# Tuning an antibody against a HEAT repeat protein

The target is a HEAT repeat domain-containing protein from Morganellaceae, possibly a single domain of it. The site is largely helical, mixing exposed hydrophobic side chains with charged ones.

Target sequence: MDKQIIAMLIELTFRGNDDVKIAAISALGDYQATIEQEQAIIRLIELCKDPNKEVAVSSIRSLSKLSGYFTSLK

Starting antibody Fv: VH: EVQLVESGAEVKKPGSSVKVSCKASGGSISDYNFSWVRQAPGQGLEWMGGIILLIDKANYAQKFQGRVTITADRSTSTVYMELSGLRSEDTAVYYCARLKDRGGGGGLDLWGRGTLVTVSS VL: QSVLTQPPSASGTPGQRVTISCSGSSSNFGRLFWYWYQQLPGTAPKLLIYREDERPSGVPDRFSGSKSGTSASLAISGLRSEDEADYYCATWDYLVYVAVFGGGTKLTVL

In silico complex, binder last:
Amino acid sequence: MDKQIIAMLIELTFRGNDDVKIAAISALGDYQATIEQEQAIIRLIELCKDPNKEVAVSSIRSLSKLSGYFTSLK
Amino acid sequence: EVQLVESGAEVKKPGSSVKVSCKASGGSISDYNFSWVRQAPGQGLEWMGGIILLIDKANYAQKFQGRVTITADRSTSTVYMELSGLRSEDTAVYYCARLKDRGGGGGLDLWGRGTLVTVSS
Amino acid sequence: QSVLTQPPSASGTPGQRVTISCSGSSSNFGRLFWYWYQQLPGTAPKLLIYREDERPSGVPDRFSGSKSGTSASLAISGLRSEDEADYYCATWDYLVYVAVFGGGTKLTVL
Repeated sequence: MDKQIIAMLIELTFRGNDDVKIAAISALGDYQATIEQEQAIIRLIELCKDPNKEVAVSSIRSLSKLSGYFTSLK
Repeated sequence: EVQLVESGAEVKKPGSSVKVSCKASGGSISDYNFSWVRQAPGQGLEWMGGIILLIDKANYAQKFQGRVTITADRSTSTVYMELSGLRSEDTAVYYCARLKDRGGGGGLDLWGRGTLVTVSS
Repeated sequence: QSVLTQPPSASGTPGQRVTISCSGSSSNFGRLFWYWYQQLPGTAPKLLIYREDERPSGVPDRFSGSKSGTSASLAISGLRSEDEADYYCATWDYLVYVAVFGGGTKLTVL
């Protein structure tokens, strides 16, 4: 289930308009399970360089949330 | 305008290796993804692998896993493909190509002219 | 093994509409991005269609793409002699960053 939900969210970052993309990025950052999916992390890193500033800022925020989960797991 | 300039044609012996370079000029390449695609004489296009330049991570087609290495040098804006254990069926034109957007969903929109690698004894 | 199958050849006369098909070997192809490339004789490939049906700037609207399930089609309307080329479908899997090309279709304009 988590893998399927994460895969769908990644797909929305490719196929969605900017509003849908930002929502998918935020959801990726909110799910602790995202930290186990390398491709989701790679995608968020790529999106930090998106030419749309709102997408880039959202991606940075999501990575920051996810790094908090890594710290909690230690 | 960005152009991809590949290294010159090469003649190689079976069992050796070849390393083809692809230099980007006229723009930033550091956040783009690149692919290597080959075409044997009279044959179709064959994707070999690519590199996510932002994180320096390469991905390969199953067929080439273990024989191909794709790397980049950001300081010279150059992407490389090295193919080892060359056989006669590796004779082909080797293209480098860039994906249209950083995530790759836009397809390979910029191609080099291709480099002929001939493998003969 | 992921395979995209195209007819090896197609033909038409100037002004006609021609379609070129492409079929994926597994259901997984249904979620992938699909592309079409044109290769004129002696040249590098050129992106013609991306994400199933989108055209890059500079590609005429007489080129169109579509997808249904695990199959895709390229349509060329108002066929011209300059359209004589090899046409390749391709897919890209955005979850593993792997691409596949079809075997190509040689289009002859009679």

Binder residues are marked heavy or light, and numbering is sequential along each chain. All structures and binding effects here are computed predictions, so experiments might show something different.

## Variant 1

What happens with heavy p.Leu54Val + p.Lys57Asp + light p.Tyr94Gln + p.Leu95Glu?

Prediction: This is expected to hurt greatly. The original heavy residues rest against target Ile42, Ile45, Glu46 and Lys49, while the light pair covers target Ala7, Ile10, Glu11 and Phe14. No reliable pose emerges. Smaller or more polar replacements may cover these patches poorly.

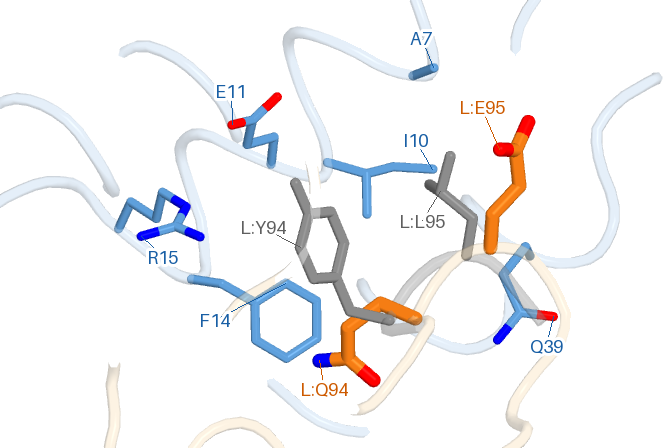
Light p.Tyr94Gln + p.Leu95Glu is overlaid on the earlier pose, with old side chains gray, new ones orange and target residues, including Ile10 and Phe14, blue. These views use one predicted model apiece and draw its polar contacts as dashes; the text follows the consensus of the predictions, so the two can differ.

## Variant 2

How does heavy p.Arg102Ser + p.Gly103Ile fare in CDR-H3?

Prediction: The pair is expected to hurt. Heavy Ser102 trades arginine's packing against target Lys49 for hydrogen bonds to Ile42 and Glu46, and heavy Ile103 reaches target Phe14, Gln39, Ile42 and Arg43. However, the pose shifts and heavy Asp31, Ile55 and Lys57 lose contacts, perhaps outweighing the gains.

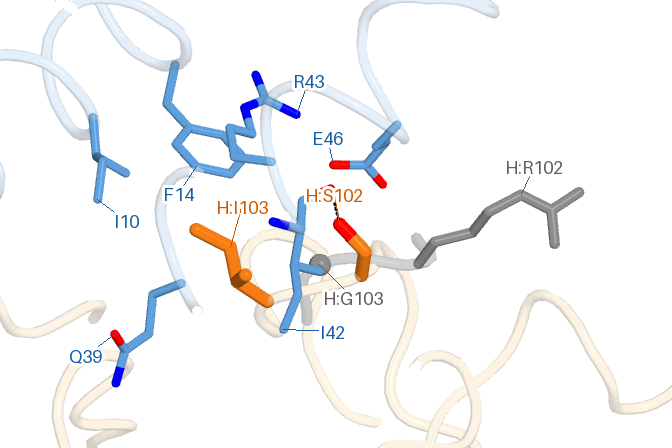
Heavy p.Arg102Ser + p.Gly103Ile appears near target Phe14, Ile42 and Glu46, with the old binder overlaid on the new pose.

## Variant 3

What does light p.Leu95Ala do in CDR-L3?

Prediction: It is expected to hurt. The leucine lies against target Ala7 and Ile10, and with alanine the binder cannot be placed confidently. A methyl group is probably too short for this hydrophobic patch.

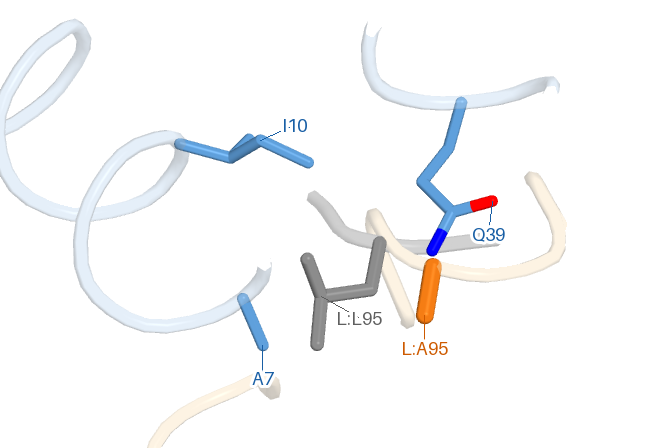
Light p.Leu95Ala is shown beside target Ala7 and Ile10.

## Variant 4

What about light p.Leu32Gln + p.Phe33Thr in CDR-L1?

Prediction: Together they are expected to hurt badly. Light Leu32 hydrogen-bonds to target Arg15 through its backbone, and light Phe33 packs against target Phe14 and Arg15. The new pose is uncertain. Losing the aromatic ring is a plausible cause, though neither mutation is tested alone.

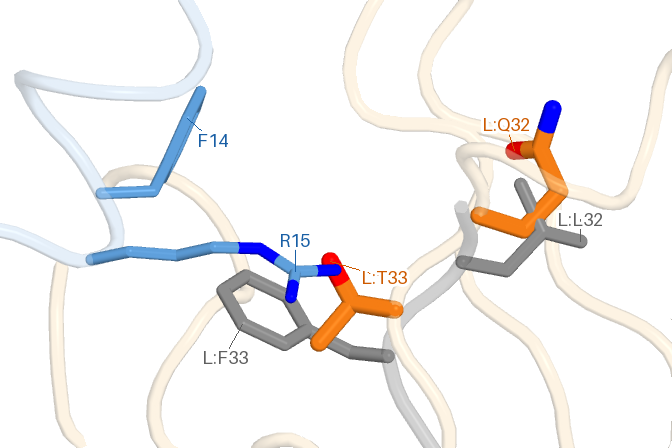
Light p.Leu32Gln + p.Phe33Thr appears with target Phe14 and Arg15.

## Variant 5

What follows from heavy p.Ile52Leu + p.Ile55Leu + light p.Tyr94Ile + p.Tyr97Leu?

Prediction: The set is expected to hurt severely. The heavy isoleucines lie by target Ile42, while light Tyr94 and Tyr97 hydrogen-bond to target Glu11 and Glu46, respectively. Aliphatic side chains cannot make those bonds, but without a dependable pose the cause stays open.

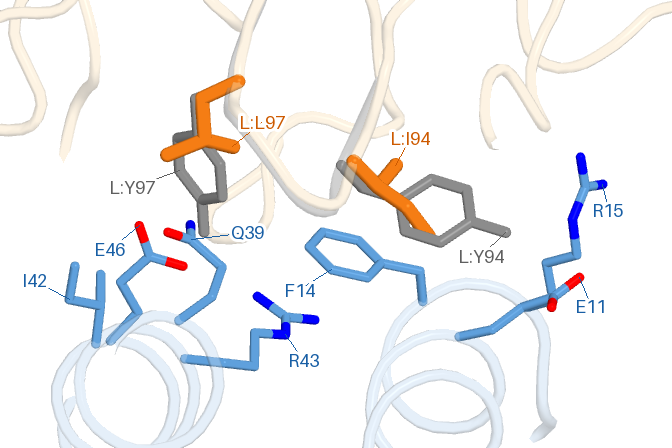
Light p.Tyr94Ile + p.Tyr97Leu is overlaid on the earlier pose near target Glu11 and Glu46.

## Variant 6

How does heavy p.Leu54Ile + light p.Phe33Trp compare with the working design?

Prediction: These mutations are expected to hurt greatly. Heavy Leu54 fits against target Ile45, Glu46 and Lys49, and light Phe33 against target Phe14 and Arg15. Both replacements remain hydrophobic, yet no convincing pose results, suggesting that shape matters at one or both positions.

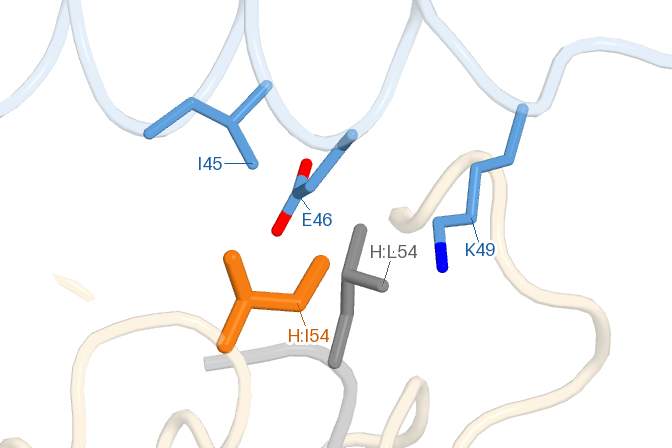
Heavy p.Leu54Ile is drawn with target Ile45, Glu46 and Lys49.

## Variant 7

What is the effect of heavy p.Asp56Gly + light p.Tyr97Arg?

Prediction: The pair is expected to help, and both mutations enter the working design. Light Tyr97 packs against target Gln39 and hydrogen-bonds to Glu46. Arginine instead forms a salt bridge with Glu46, which may offset its closeness to the target's positive Arg43. Heavy Asn33 also gains a hydrogen bond to that glutamate. Heavy position 56 has no stable contact either way, and its contribution is unknown.

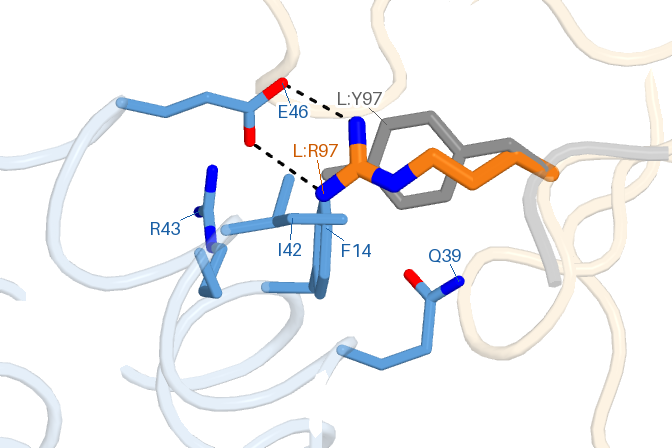
Light p.Tyr97Arg appears near target Gln39, Arg43 and Glu46.

## Variant 8

What does heavy p.Ile55Val do in CDR-H2?

Prediction: It is expected to help and joins the working design. Valine is one carbon smaller but touches the same target residues, Ile42 and Ile45, so the contacts do not explain the gain.

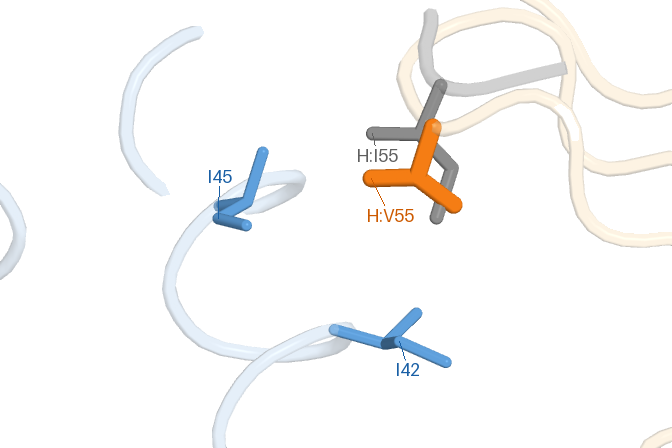
Heavy p.Ile55Val is shown beside target Ile42 and Ile45.

## Variant 9

How does heavy p.Arg102Ser + light p.Tyr94Leu fare?

Prediction: This combination is expected to hurt. Heavy Ser102 gives up packing against target Lys49. Light Leu94 still covers target Glu11 and Phe14 but lacks tyrosine's hydrogen bond. Despite gains elsewhere, hydrogen bonds to target Arg43 and Glu46 also disappear, possibly adding to the cost.

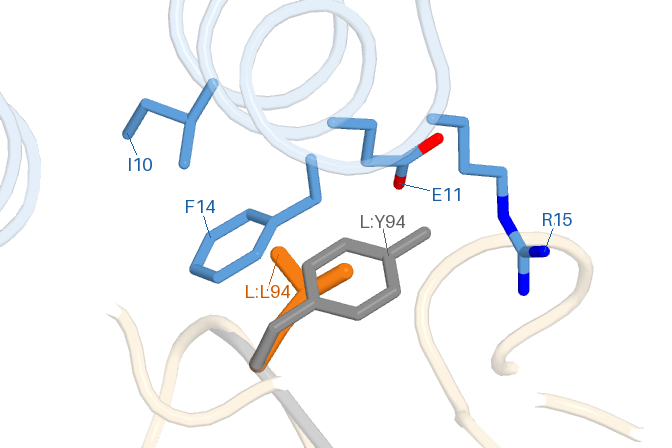
Light p.Tyr94Leu is drawn with target Glu11 and Phe14.

## Variant 10

What about heavy p.Asp31Tyr + p.Val55Ser + p.Gly105Asn + light p.Phe33Trp?

Prediction: These are expected to hurt badly. Heavy Asp31 meets target Lys49, heavy Val55 covers target Ile42 and Ile45, and heavy Gly105 grazes target Phe14, where light Phe33 packs. The variant has no trustworthy pose, perhaps through crowding near Phe14 or lost hydrophobic cover.

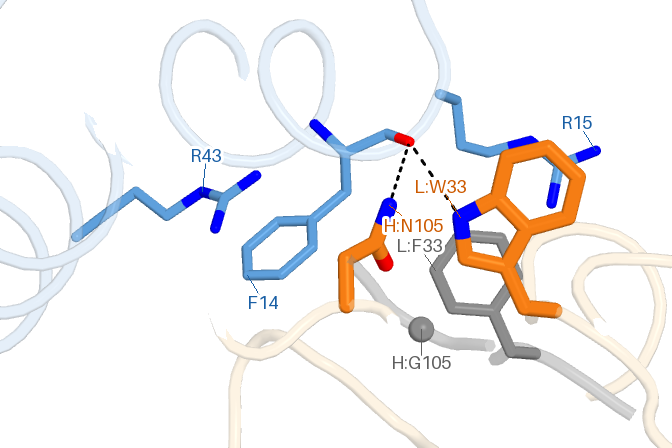
Heavy p.Gly105Asn + light p.Phe33Trp appears with target Phe14, Arg15 and Arg43.

## Variant 11

What happens with light p.Tyr94Trp?

Prediction: The larger ring is expected to hurt. It adds packing against target Ala7 and Ile10 but loses the hydrogen bond to Glu11. Light Leu95 also loses target Ile10, so tryptophan may partly displace its neighbor.

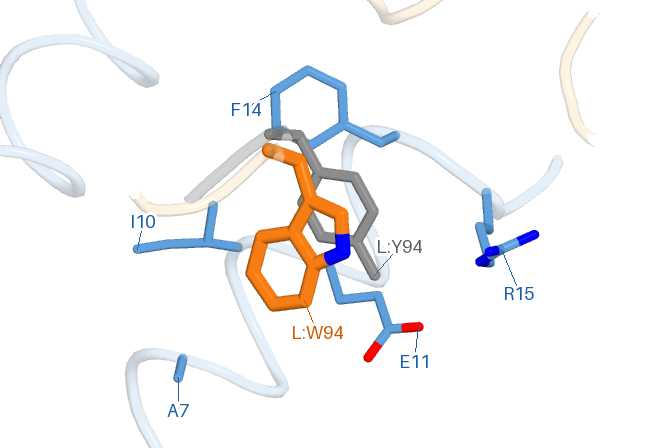
Light p.Tyr94Trp is shown with target Ala7, Ile10, Glu11 and Phe14.

## Variant 12

What comes of heavy p.Gly103Ile + light p.Tyr94Leu?

Prediction: Together they are expected to hurt greatly. In the working design, the heavy Gly103 backbone hydrogen-bonds to target Arg43, and light Tyr94 to target Glu11. The new pose is unresolved, so contacts cannot explain the drop.

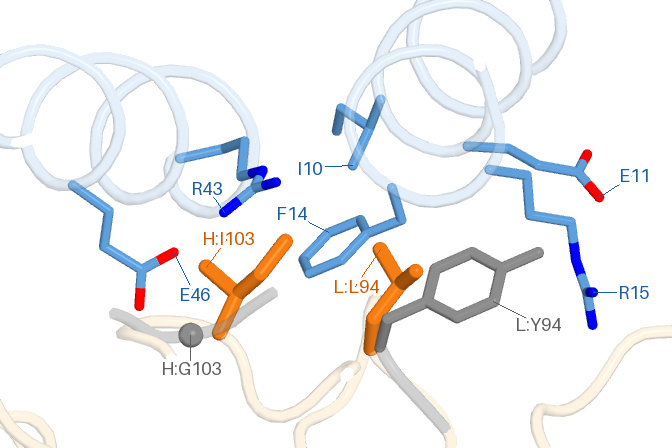
Heavy p.Gly103Ile + light p.Tyr94Leu is overlaid on the earlier pose near target Glu11, Phe14 and Arg43.

## Variant 13

How does heavy p.Gly103Leu fare?

Prediction: It is expected to hurt. Leucine keeps the backbone bond to target Arg43 and adds packing against Glu46 and Asp50, while light Arg31 loses its backbone bond to target Arg15. These changes offer no clear explanation.

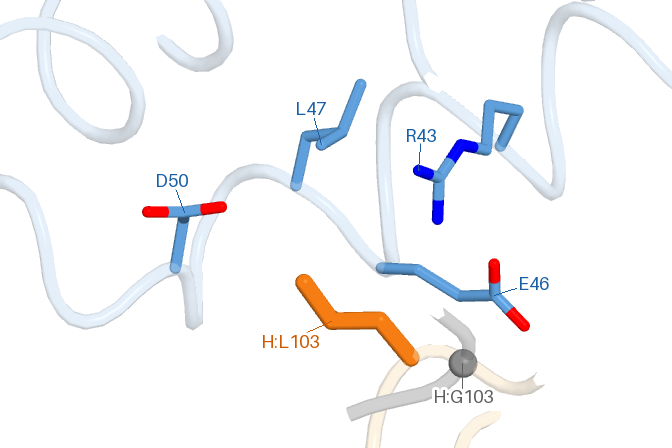
Heavy p.Gly103Leu appears beside target Arg43, Glu46 and Asp50.

## Variant 14

What does heavy p.Asp31Ala + light p.Tyr94Pro do?

Prediction: The pair is expected to hurt. Heavy Ala31 lets go of target Lys49, and light Pro94 keeps target Phe14 but loses Glu11. Leaving these charged residues less covered may account for the decline.

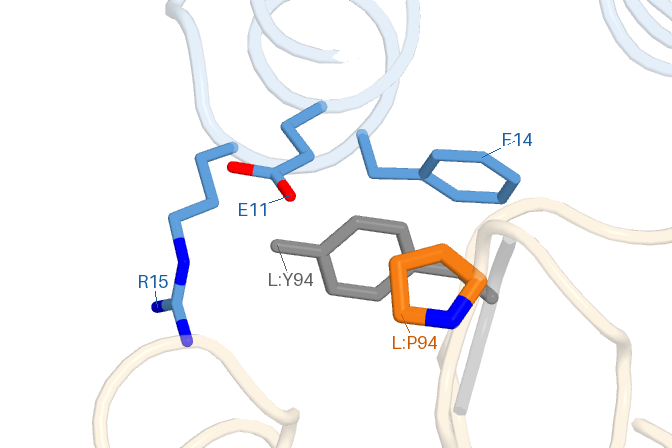
Light p.Tyr94Pro is drawn with target Glu11, Phe14 and Arg15.

## Variant 15

What follows from heavy p.Gly103Ile + p.Gly104Arg + light p.Tyr94Leu + p.Ala99Trp?

Prediction: The set is expected to help and is carried forward. Heavy Ile103 keeps the backbone bond to target Arg43 and adds packing against Leu47 and Asp50. Light Leu94 covers target Glu11 and Phe14 without tyrosine's hydrogen bond, and heavy Asp31 gains a salt bridge to target Lys49.

Only heavy Arg104 and light Trp99 distinguish this from variant 12. The former just brushes target Phe14 and the latter has no lasting contact, so one or both may act by shaping the loops.

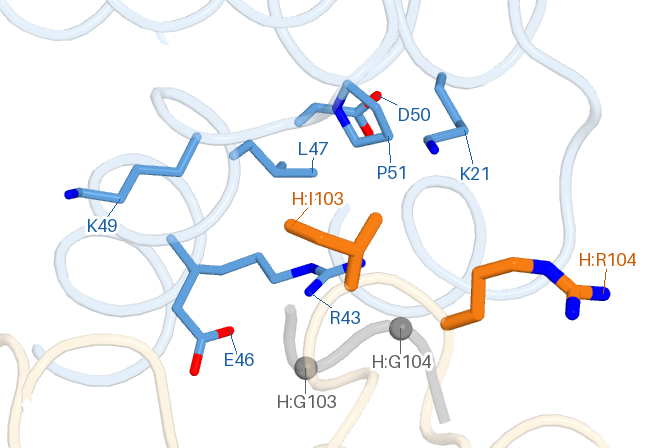
Heavy p.Gly103Ile + p.Gly104Arg is shown near target Arg43, Leu47 and Asp50.

## What does this target want from a binder?

Variant 15 is the best overall, with a confidently modelled interface and far better predicted binding than the start. It carries heavy p.Ile55Val + p.Asp56Gly + p.Gly103Ile + p.Gly104Arg + light p.Tyr94Leu + p.Tyr97Arg + p.Ala99Trp.

Final sequence: VH: EVQLVESGAEVKKPGSSVKVSCKASGGSISDYNFSWVRQAPGQGLEWMGGIILLVGKANYAQKFQGRVTITADRSTSTVYMELSGLRSEDTAVYYCARLKDRIRGGGLDLWGRGTLVTVSS VL: QSVLTQPPSASGTPGQRVTISCSGSSSNFGRLFWYWYQQLPGTAPKLLIYREDERPSGVPDRFSGSKSGTSASLAISGLRSEDEADYYCATWDLLVRVWVFGGGTKLTVL

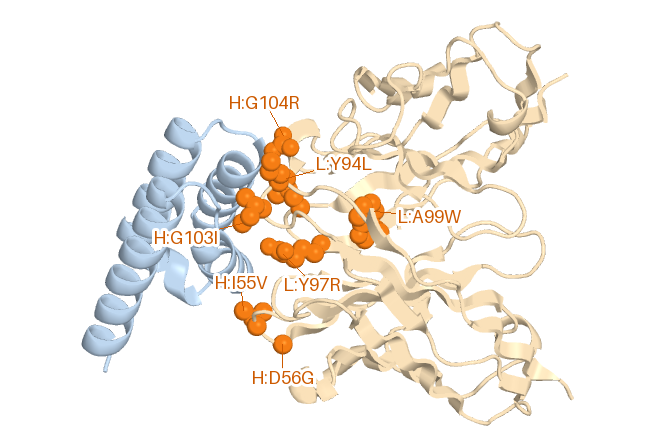
The final complex shows the target in pale blue, the binder in pale orange and side chains changed from the start as orange spheres.

The predictions favor closely fitted hydrophobic cover. Aromatic light Phe33 and Trp92, with Leu94, surround target Phe14, and light Leu95 reaches target Ala7. Aliphatic heavy Leu54 and Val55 cover the patch at target Ile42 and Ile45.

They also favor complementary charges: light Arg97 for target Glu46, light Glu52 for target Arg15, heavy Asp31 for target Lys49 and heavy Lys57 for target Glu38. Backbone hydrogen bonds from CDR-L1 and CDR-H3 hold target Arg15 and Arg43, respectively.

They disfavor light Ala95, light Trp94 and heavy Leu103 individually, along with every tested combination replacing light Phe33 or heavy Leu54. Heavy Ile103 and light Leu94 are favored only alongside heavy Arg104 and light Trp99, so the predictions support keeping those four together.